# Designing a minibinder for a Bacillota penicillin-binding protein

The target is a protein from Bacillota annotated as a penicillin-binding protein, and the sequence used here may be just one domain of it. The binding site is mostly helical, with strands and loops around it.

Target sequence: MRFYDSEIKVLEVLWEHGELTAGQIAEILGKEDGWKRTTAYTVVQKCVDKGYIERKKPKFTCKALITKEEAQMSSVSEQIEKSYPSKIAFFKAYLNKDNLTNDEIKGLFQVIDDLKK

Our starting point is a 94-residue helical minibinder: SPSLRERRRRLRRQRREILEEMREALRELREVKRRRAAGEISAAEEAEEVAPIYDDLILLALSSPNRQHALRWLRDELGPKNSKIPIINELIAQ

Backbone model:
Amino acid sequence: MRFYDSEIKVLEVLWEHGELTAGQIAEILGKEDGWKRTTAYTVVQKCVDKGYIERKKPKFTCKALITKEEAQMSSVSEQIEKSYPSKIAFFKAYLNKDNLTNDEIKGLFQVIDDLKK
Amino acid sequence: SPSLRERRRRLRRQRREILEEMREALRELREVKRRRAAGEISAAEEAEEVAPIYDDLILLALSSPNRQHALRWLRDELGPKNSKIPIINELIAQ
């Protein structure tokens, strides 16, 4: 969980609506989630500081710099790193006959073969 | 790692750059208000034009290495009757 829930809520607004000013983000989150405007400004600025959002000229709109897919993969990667000493240790623990169907095992061979190219 | 002296110089430069950007945004704000006073734009047009400038001023202040100083500076520049004083005071209290 490298992303706090509040940061994800701001990103979700931008992923859905496109580029918005901080005031527009605050309006949406106020109506949908009951956020105070100060909360929205603070979280937007945290997202800018972390590089999740770019503040653009003209009109100083906010644009999400990360995609939903990137955020999801980053969160999964962070969880693995916290729980296992290496990616290989995670794969050894998770990828076994008790956890996978034969079709899933075949699919994993294809993924590995594609990585070899 | 940079020395403490180098880090302090970097932070001072960053604060100055943010304040200069805020001064530019304040000049834009004052120009919109001048146009409204001159009758060149409607009240609705003024409201639309100033909203993103206020957003930018608040975000710039929050981006400062010393955000308390930047927020208080902005409050002083806007004056006590400005519509944004309540939200700025709330941010200062955090």

The binder's second and fourth helices face the target's helical stretch from R37 to D49, along with nearby target residues A22, G23, R55 and F60. Each round changes the best design so far, called the parent sequence, and compares the variant with it. All structures and outcomes here are computed predictions, plausible but untested by experiment.

Round 1. The change is L60→I, in the binder's second helix, and of the two sequences the variant is the better predicted binder. The leucine packs against target R55, whereas the isoleucine only grazes it. Less contact does not readily explain a gain, though it suggests that close packing here is dispensable. I60 joins the parent sequence.

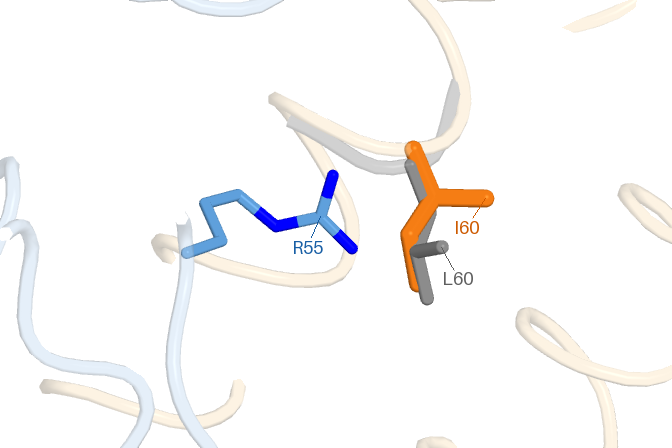
L60→I beside target R55, with the old side chain in gray, the new one in orange and target residues in blue. Dashes in these pictures mark polar contacts in a single prediction; the discussion ignores those that don't recur across predictions.

Round 2. Next to the parent sequence, the L59→D/L62→W/R67→Y variant is predicted to bind far worse. In the parent, binder L59 nestles among target A22, Y41, V44, Q45 and R55, binder L62 rests on target Y41 and Q45, and R67, in the binder's third helix, brushes target T42. The variant has no reliable placement on the target. Burying an aspartate or fitting in a bulky tryptophan could each be costly, but the three changes cannot be separated. The parent stays.

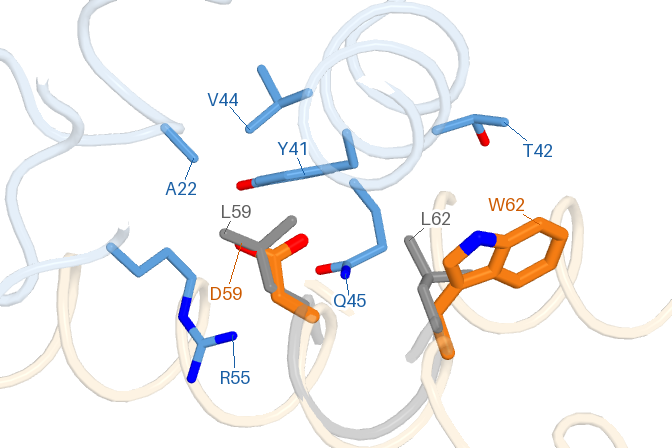
L59→D and L62→W overlaid on the parent's pose, with target A22, Y41, T42, V44, Q45 and R55.

Round 3. The S63→R variant shows poorer predicted binding. The small serine, on the binder's second helix, hardly reaches target Q45. Arginine does pack against it, but also brings a positive charge close to target R55. Meanwhile binder E21 loses its salt bridge to that arginine, and binder L59 loses contact with target A22. Repulsion and the disturbed neighbors probably outweigh the extra packing, and S63 is kept.

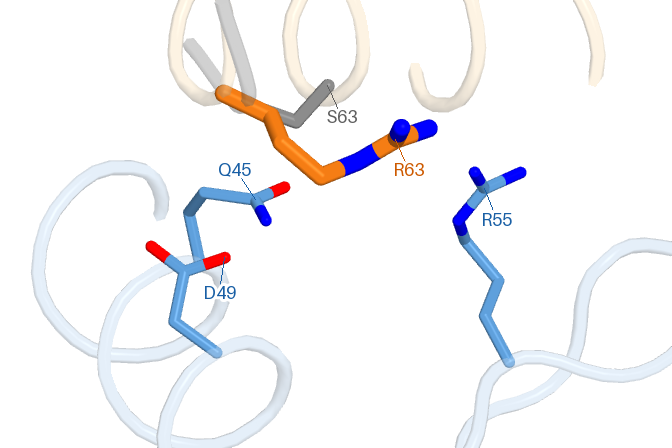
S63→R with target Q45, D49 and R55.

Round 4. With L91→S included, the binder is expected to fall far short of the parent sequence. L91 sits in the binder's fourth helix and packs against target T38, and with serine there the model finds no convincing complex. Threonine has a methyl group for a leucine to lean on, and a short polar side chain likely gives up that support, perhaps loosening the helix as well. L91 remains.

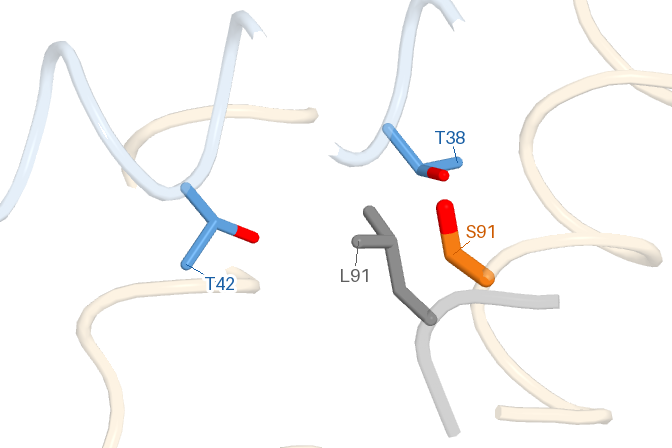
L91→S with target T38 and T42.

Round 5. Introducing D56→E/L62→M/E90→R lowers predicted binding sharply. In the parent, binder D56 forms a salt bridge with target R55 and packs on target F60, while binder L62 covers target Y41 and Q45. Binder E90, in the fourth helix, pairs with target K36 and touches target T38. No dependable pose emerges for the variant. Reversing a charge opposite a lysine is a natural suspect, although the other two changes may share the blame. All three are dropped.

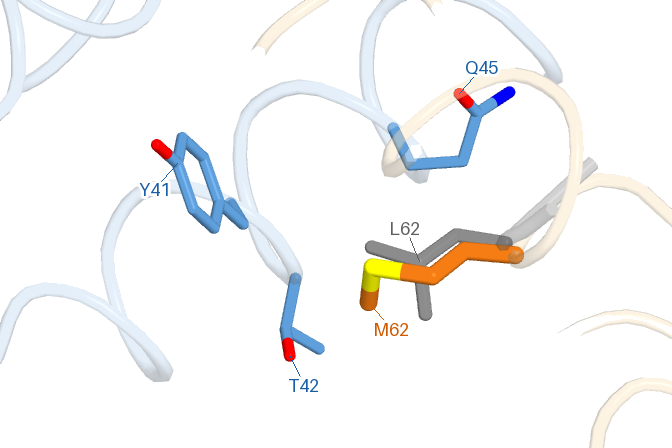
L62→M with target Y41, T42 and Q45.

Round 6. Under D55→I, predicted binding is far worse. Binder D55 is a busy residue on the second helix. It packs against target A22 and Y41, hydrogen-bonds to Y41 and the backbone of target G23, and in this parent makes a salt bridge with target R37. Isoleucine can supply none of those polar bonds, and the variant fails to settle into a clear pose. A branched, greasy side chain probably leaves the target's polar groups without partners. The aspartate stays.

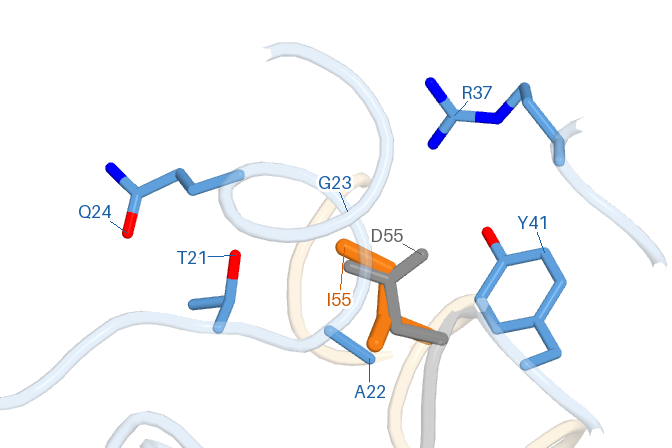
D55→I overlaid on the parent's pose, with target T21, A22, G23, Q24, R37 and Y41.

Round 7. Between the parent sequence and the D56→N variant, the better modelled binder is the variant. Asparagine is about the size of aspartate and keeps the packing against target F60, while a neutral hydrogen bond replaces the salt bridge to target R55. Binder E21 also loses its bridge to that arginine. These contacts leave the gain unexplained, though a neutral amide may be cheaper to strip of water beside an aromatic ring. N56 is carried forward.

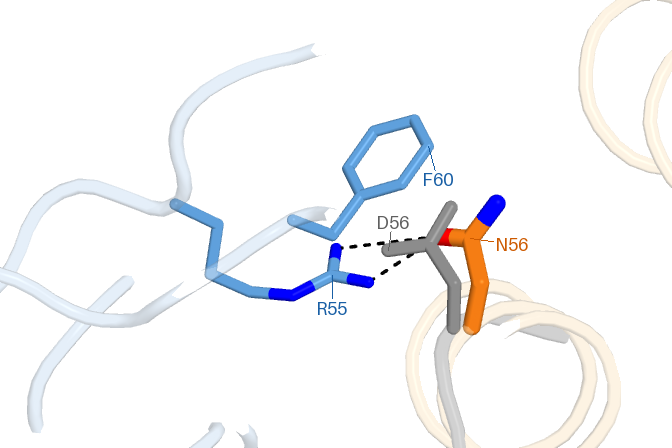
D56→N with target R55 and F60.

Round 8. Compared with the parent sequence, N56→D/L62→M/I87→F is predicted to bind much more weakly. The restored aspartate still touches target F60 but lacks the hydrogen bond to target R55. Methionine adds target T42 to the leucine's contacts, and phenylalanine, in the binder's fourth helix, meets the same target R37, T38 and Y41 as the isoleucine. Elsewhere, binder Q94 gains a hydrogen bond to target T42, but binder L59 leaves target Y41 and binder E90 loses its bridge to target K36. Undoing round 7 probably contributes, and the larger ring may shift its neighbors, but the shares are unknown. The parent is retained.

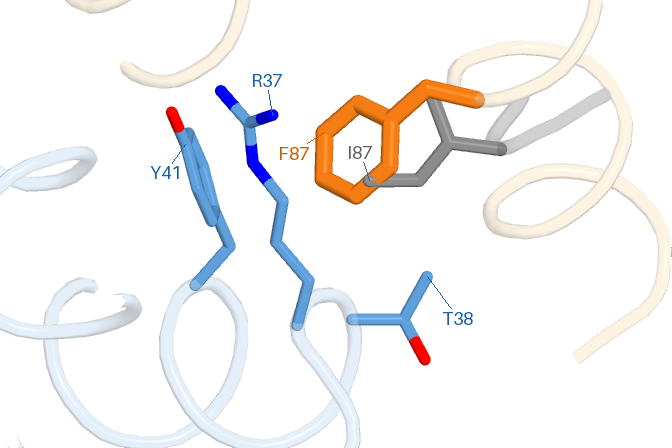
I87→F with target R37, T38 and Y41.

Round 9. The L59→A variant shows far poorer predicted binding. Binder L59 reaches target A22, Y41, V44 and R55, and trimming it to a methyl group leaves the model unsure where the binder sits. Alanine suits helices and adds no charge, so the likeliest cause is the empty space left in a largely nonpolar patch. The leucine is kept.

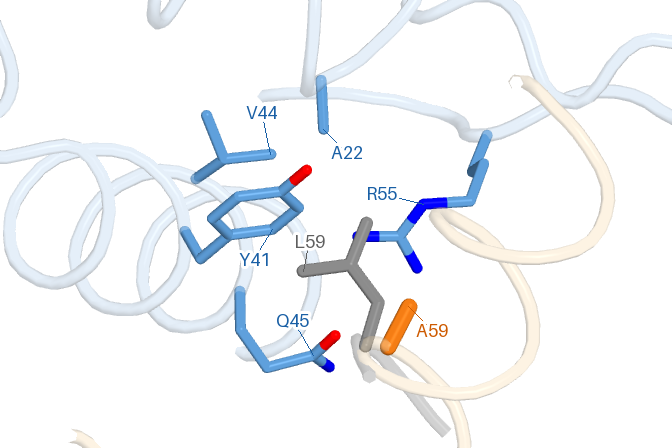
L59→A with target A22, Y41, V44, Q45 and R55.

Round 10. Carrying D55→Y/L62→K/L91→A, the binder is expected to trail the parent sequence by a wide margin. A large ring replaces the carboxylate that bonds to target G23 and Y41, a charge replaces the leucine on target Y41 and Q45, and a methyl replaces the leucine on target T38. No trustworthy pose results. Rounds 4 and 6 already suggest that two of these positions are sensitive, but no single change can be blamed here. None is adopted.

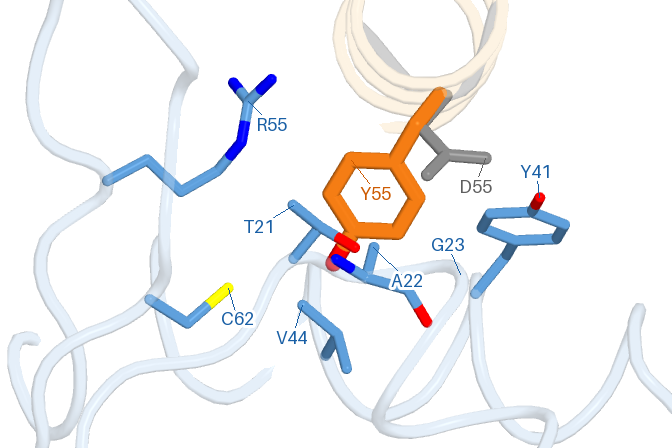
D55→Y overlaid on the parent's pose, with target T21, A22, G23, Y41, V44, R55 and C62.

Round 11. Introducing L59→K greatly reduces predicted binding. Lysine has a long hydrocarbon stem, but it would carry a positive tip into the patch formed by target A22, Y41 and V44, next to the positive target R55. The variant has no well-defined position on the target. Taken with the alanine result, this suggests the spot needs both bulk and nonpolar character. The parent keeps L59.

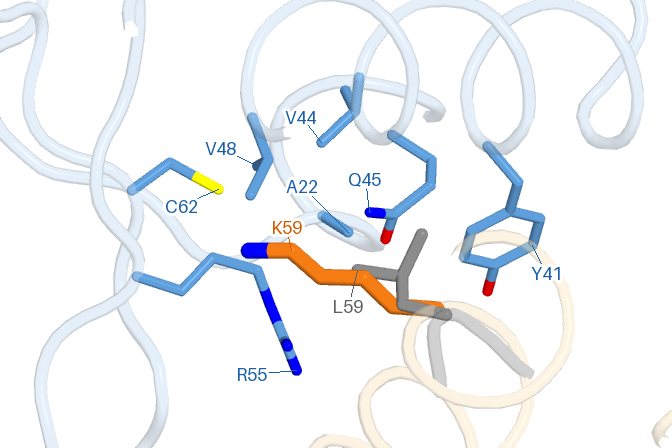
L59→K overlaid on the parent's pose, with target A22, Y41, V44, Q45, V48, R55 and C62.

Round 12. Under L59→I/L62→H/L91→E, modelled binding is far worse. This replaces the two binder leucines around target Y41 and the one against target T38, and the model cannot place the result with confidence. Histidine and glutamate bring polarity to packing positions, while isoleucine stays nonpolar but branches closer to the backbone. Whether isoleucine alone would be tolerated remains open. The parent is unchanged.

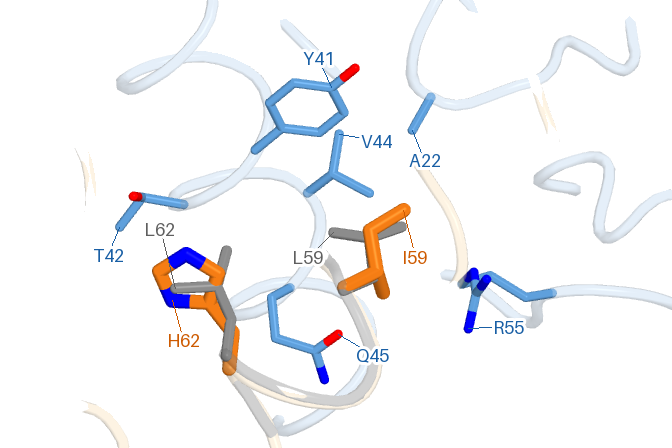
L59→I and L62→H overlaid on the parent's pose, with target A22, Y41, T42, V44, Q45 and R55.

Round 13. Of the parent sequence and the I58→D variant, the parent is by far the better predicted binder. I58, on the binder's second helix, packs against target Y41, and with aspartate no credible pose is found. A short, charged side chain is likely a poor cover for the aromatic ring, and aspartate is also less favorable within a helix. I58 stays.

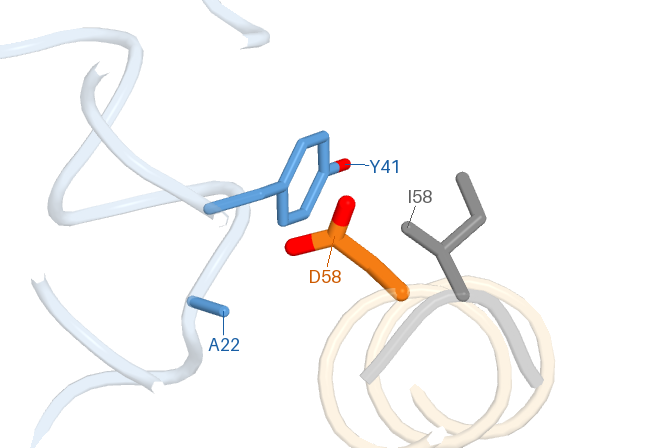
I58→D overlaid on the parent's pose, with target A22 and Y41.

Round 14. Next to the parent sequence, the E90→N variant binds far worse in the prediction. Binder E90 makes a salt bridge with target K36 and packs against target T38. The shorter, neutral asparagine loses the bridge and only skims the threonine. An amide helps at binder position 56, but this position appears to need glutamate's reach, its charge or both. E90 is retained.

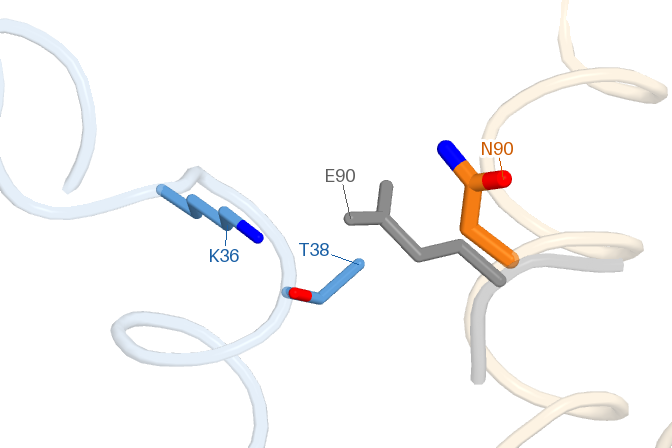
E90→N with target K36 and T38.

Round 15. The D55→G variant shows weaker predicted binding. Glycine gives up the hydrogen bonds to target G23 and Y41 and the packing on target A22, leaving only a faint touch on the tyrosine. A new salt bridge between binder R67 and target D49 does not make up the difference. The loss is milder than with isoleucine, perhaps because glycine removes the polar bonds without also pushing nonpolar bulk against their partners. The parent stands.

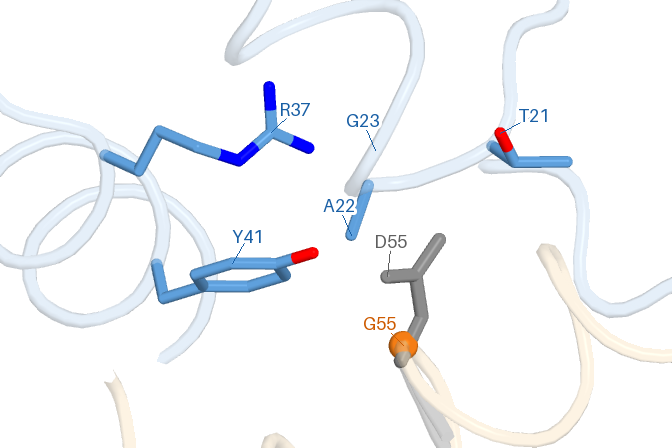
D55→G with target T21, A22, G23, R37 and Y41.

Round 16. With L62→A in place, the binder is expected to underperform the parent sequence badly. Alanine still touches target Y41 but no longer reaches target Q45, and the pose shifts. Binder E48 gains a salt bridge to target K59, binder S63 meets target Q45, and binder L91 meets target Y41. However, binder D55 loses its packing on that tyrosine, and binder I87 comes away from both it and target T38. The leucine's bulk seems to hold the binder in register, and L62 is kept.

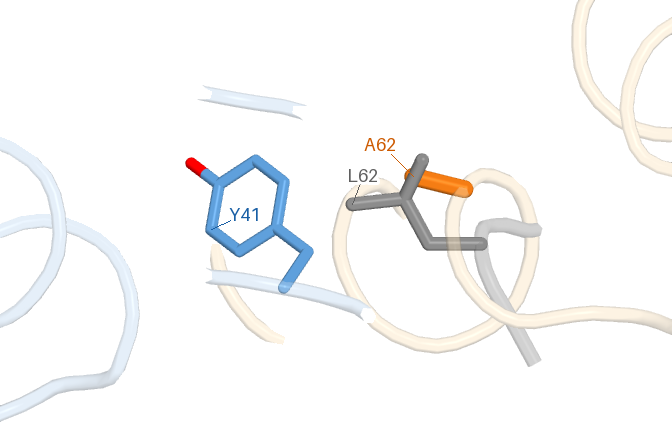
L62→A beside target Y41, with the parent binder overlaid on the variant's pose.

Round 17. Introducing A51→E/Y54→E/D55→E raises predicted binding. Binder positions 51 and 54, both in the second helix, have no lasting target contact before or after. E55 preserves the aspartate's packing and its hydrogen bonds to target G23 and Y41, and makes a salt bridge to target R37 that the current parent lacks. Binder S63 now packs on target Q45, while binder L59 loses target A22 and V44. Glutamate's extra reach is a plausible explanation, but the other two acids could help through long-range attraction to this basic site, so the credit stays shared. All three changes are carried forward.

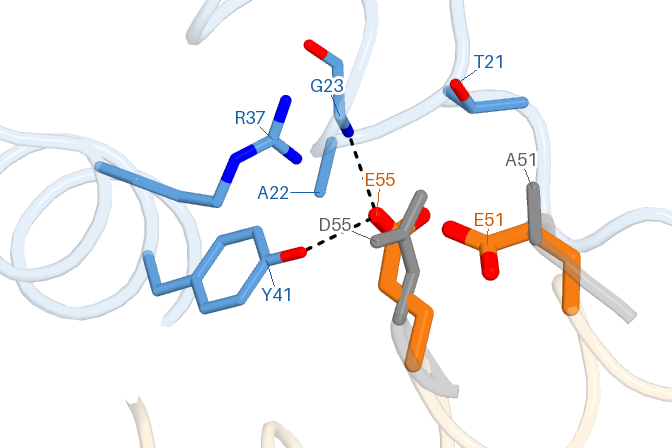
D55→E and A51→E with target T21, A22, G23, R37 and Y41.

The best design overall is the round 17 variant, which differs from the start by A51→E/Y54→E/D55→E/D56→N/L60→I. It is predicted to bind far better than the starting design, with a confidently modelled interface.

Final sequence: SPSLRERRRRLRRQRREILEEMREALRELREVKRRRAAGEISAAEEAEEVEPIEENLILIALSSPNRQHALRWLRDELGPKNSKIPIINELIAQ

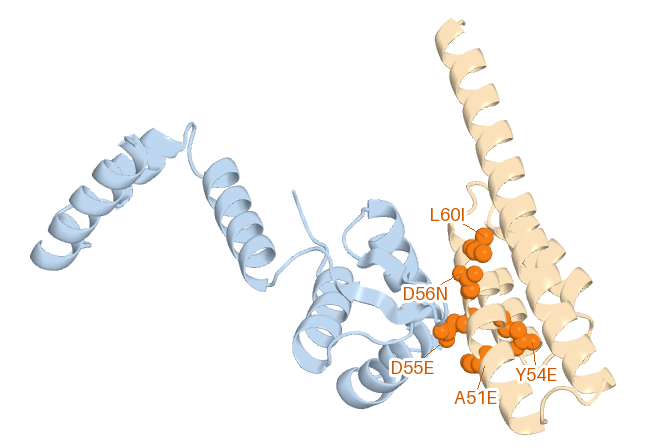
The final complex, with the target in pale blue, the binder in pale orange and side chains that differ from the start as orange spheres.

So what does this target want from a binder? The predictions favor substantial nonpolar side chains around target Y41 and T38. Binder I58, L59 and L62 gather around the tyrosine from the second helix, while I87 and L91 pack on the threonine from the fourth. Every single change that shrinks I58, L59, L62 or L91, or makes one of them polar, brings a large predicted loss. I87 is never changed alone, so its requirements are less certain.

Around that core, the predictions favor well-placed polar groups. Binder position 55 suits an acid that can bond to target G23 and Y41, with glutamate also reaching target R37 in the final design. Position 90 suits a glutamate facing target K36, and position 56 prefers asparagine to aspartate beside target R55 and F60. At the edge, isoleucine is preferred to leucine at 60, and serine to arginine at 63.

The models argue against positive charge near target R55, cavities or buried charges around target Y41, and losing the acid at binder position 55 or 90. They also suggest caution about gaining new contacts at the expense of these established ones.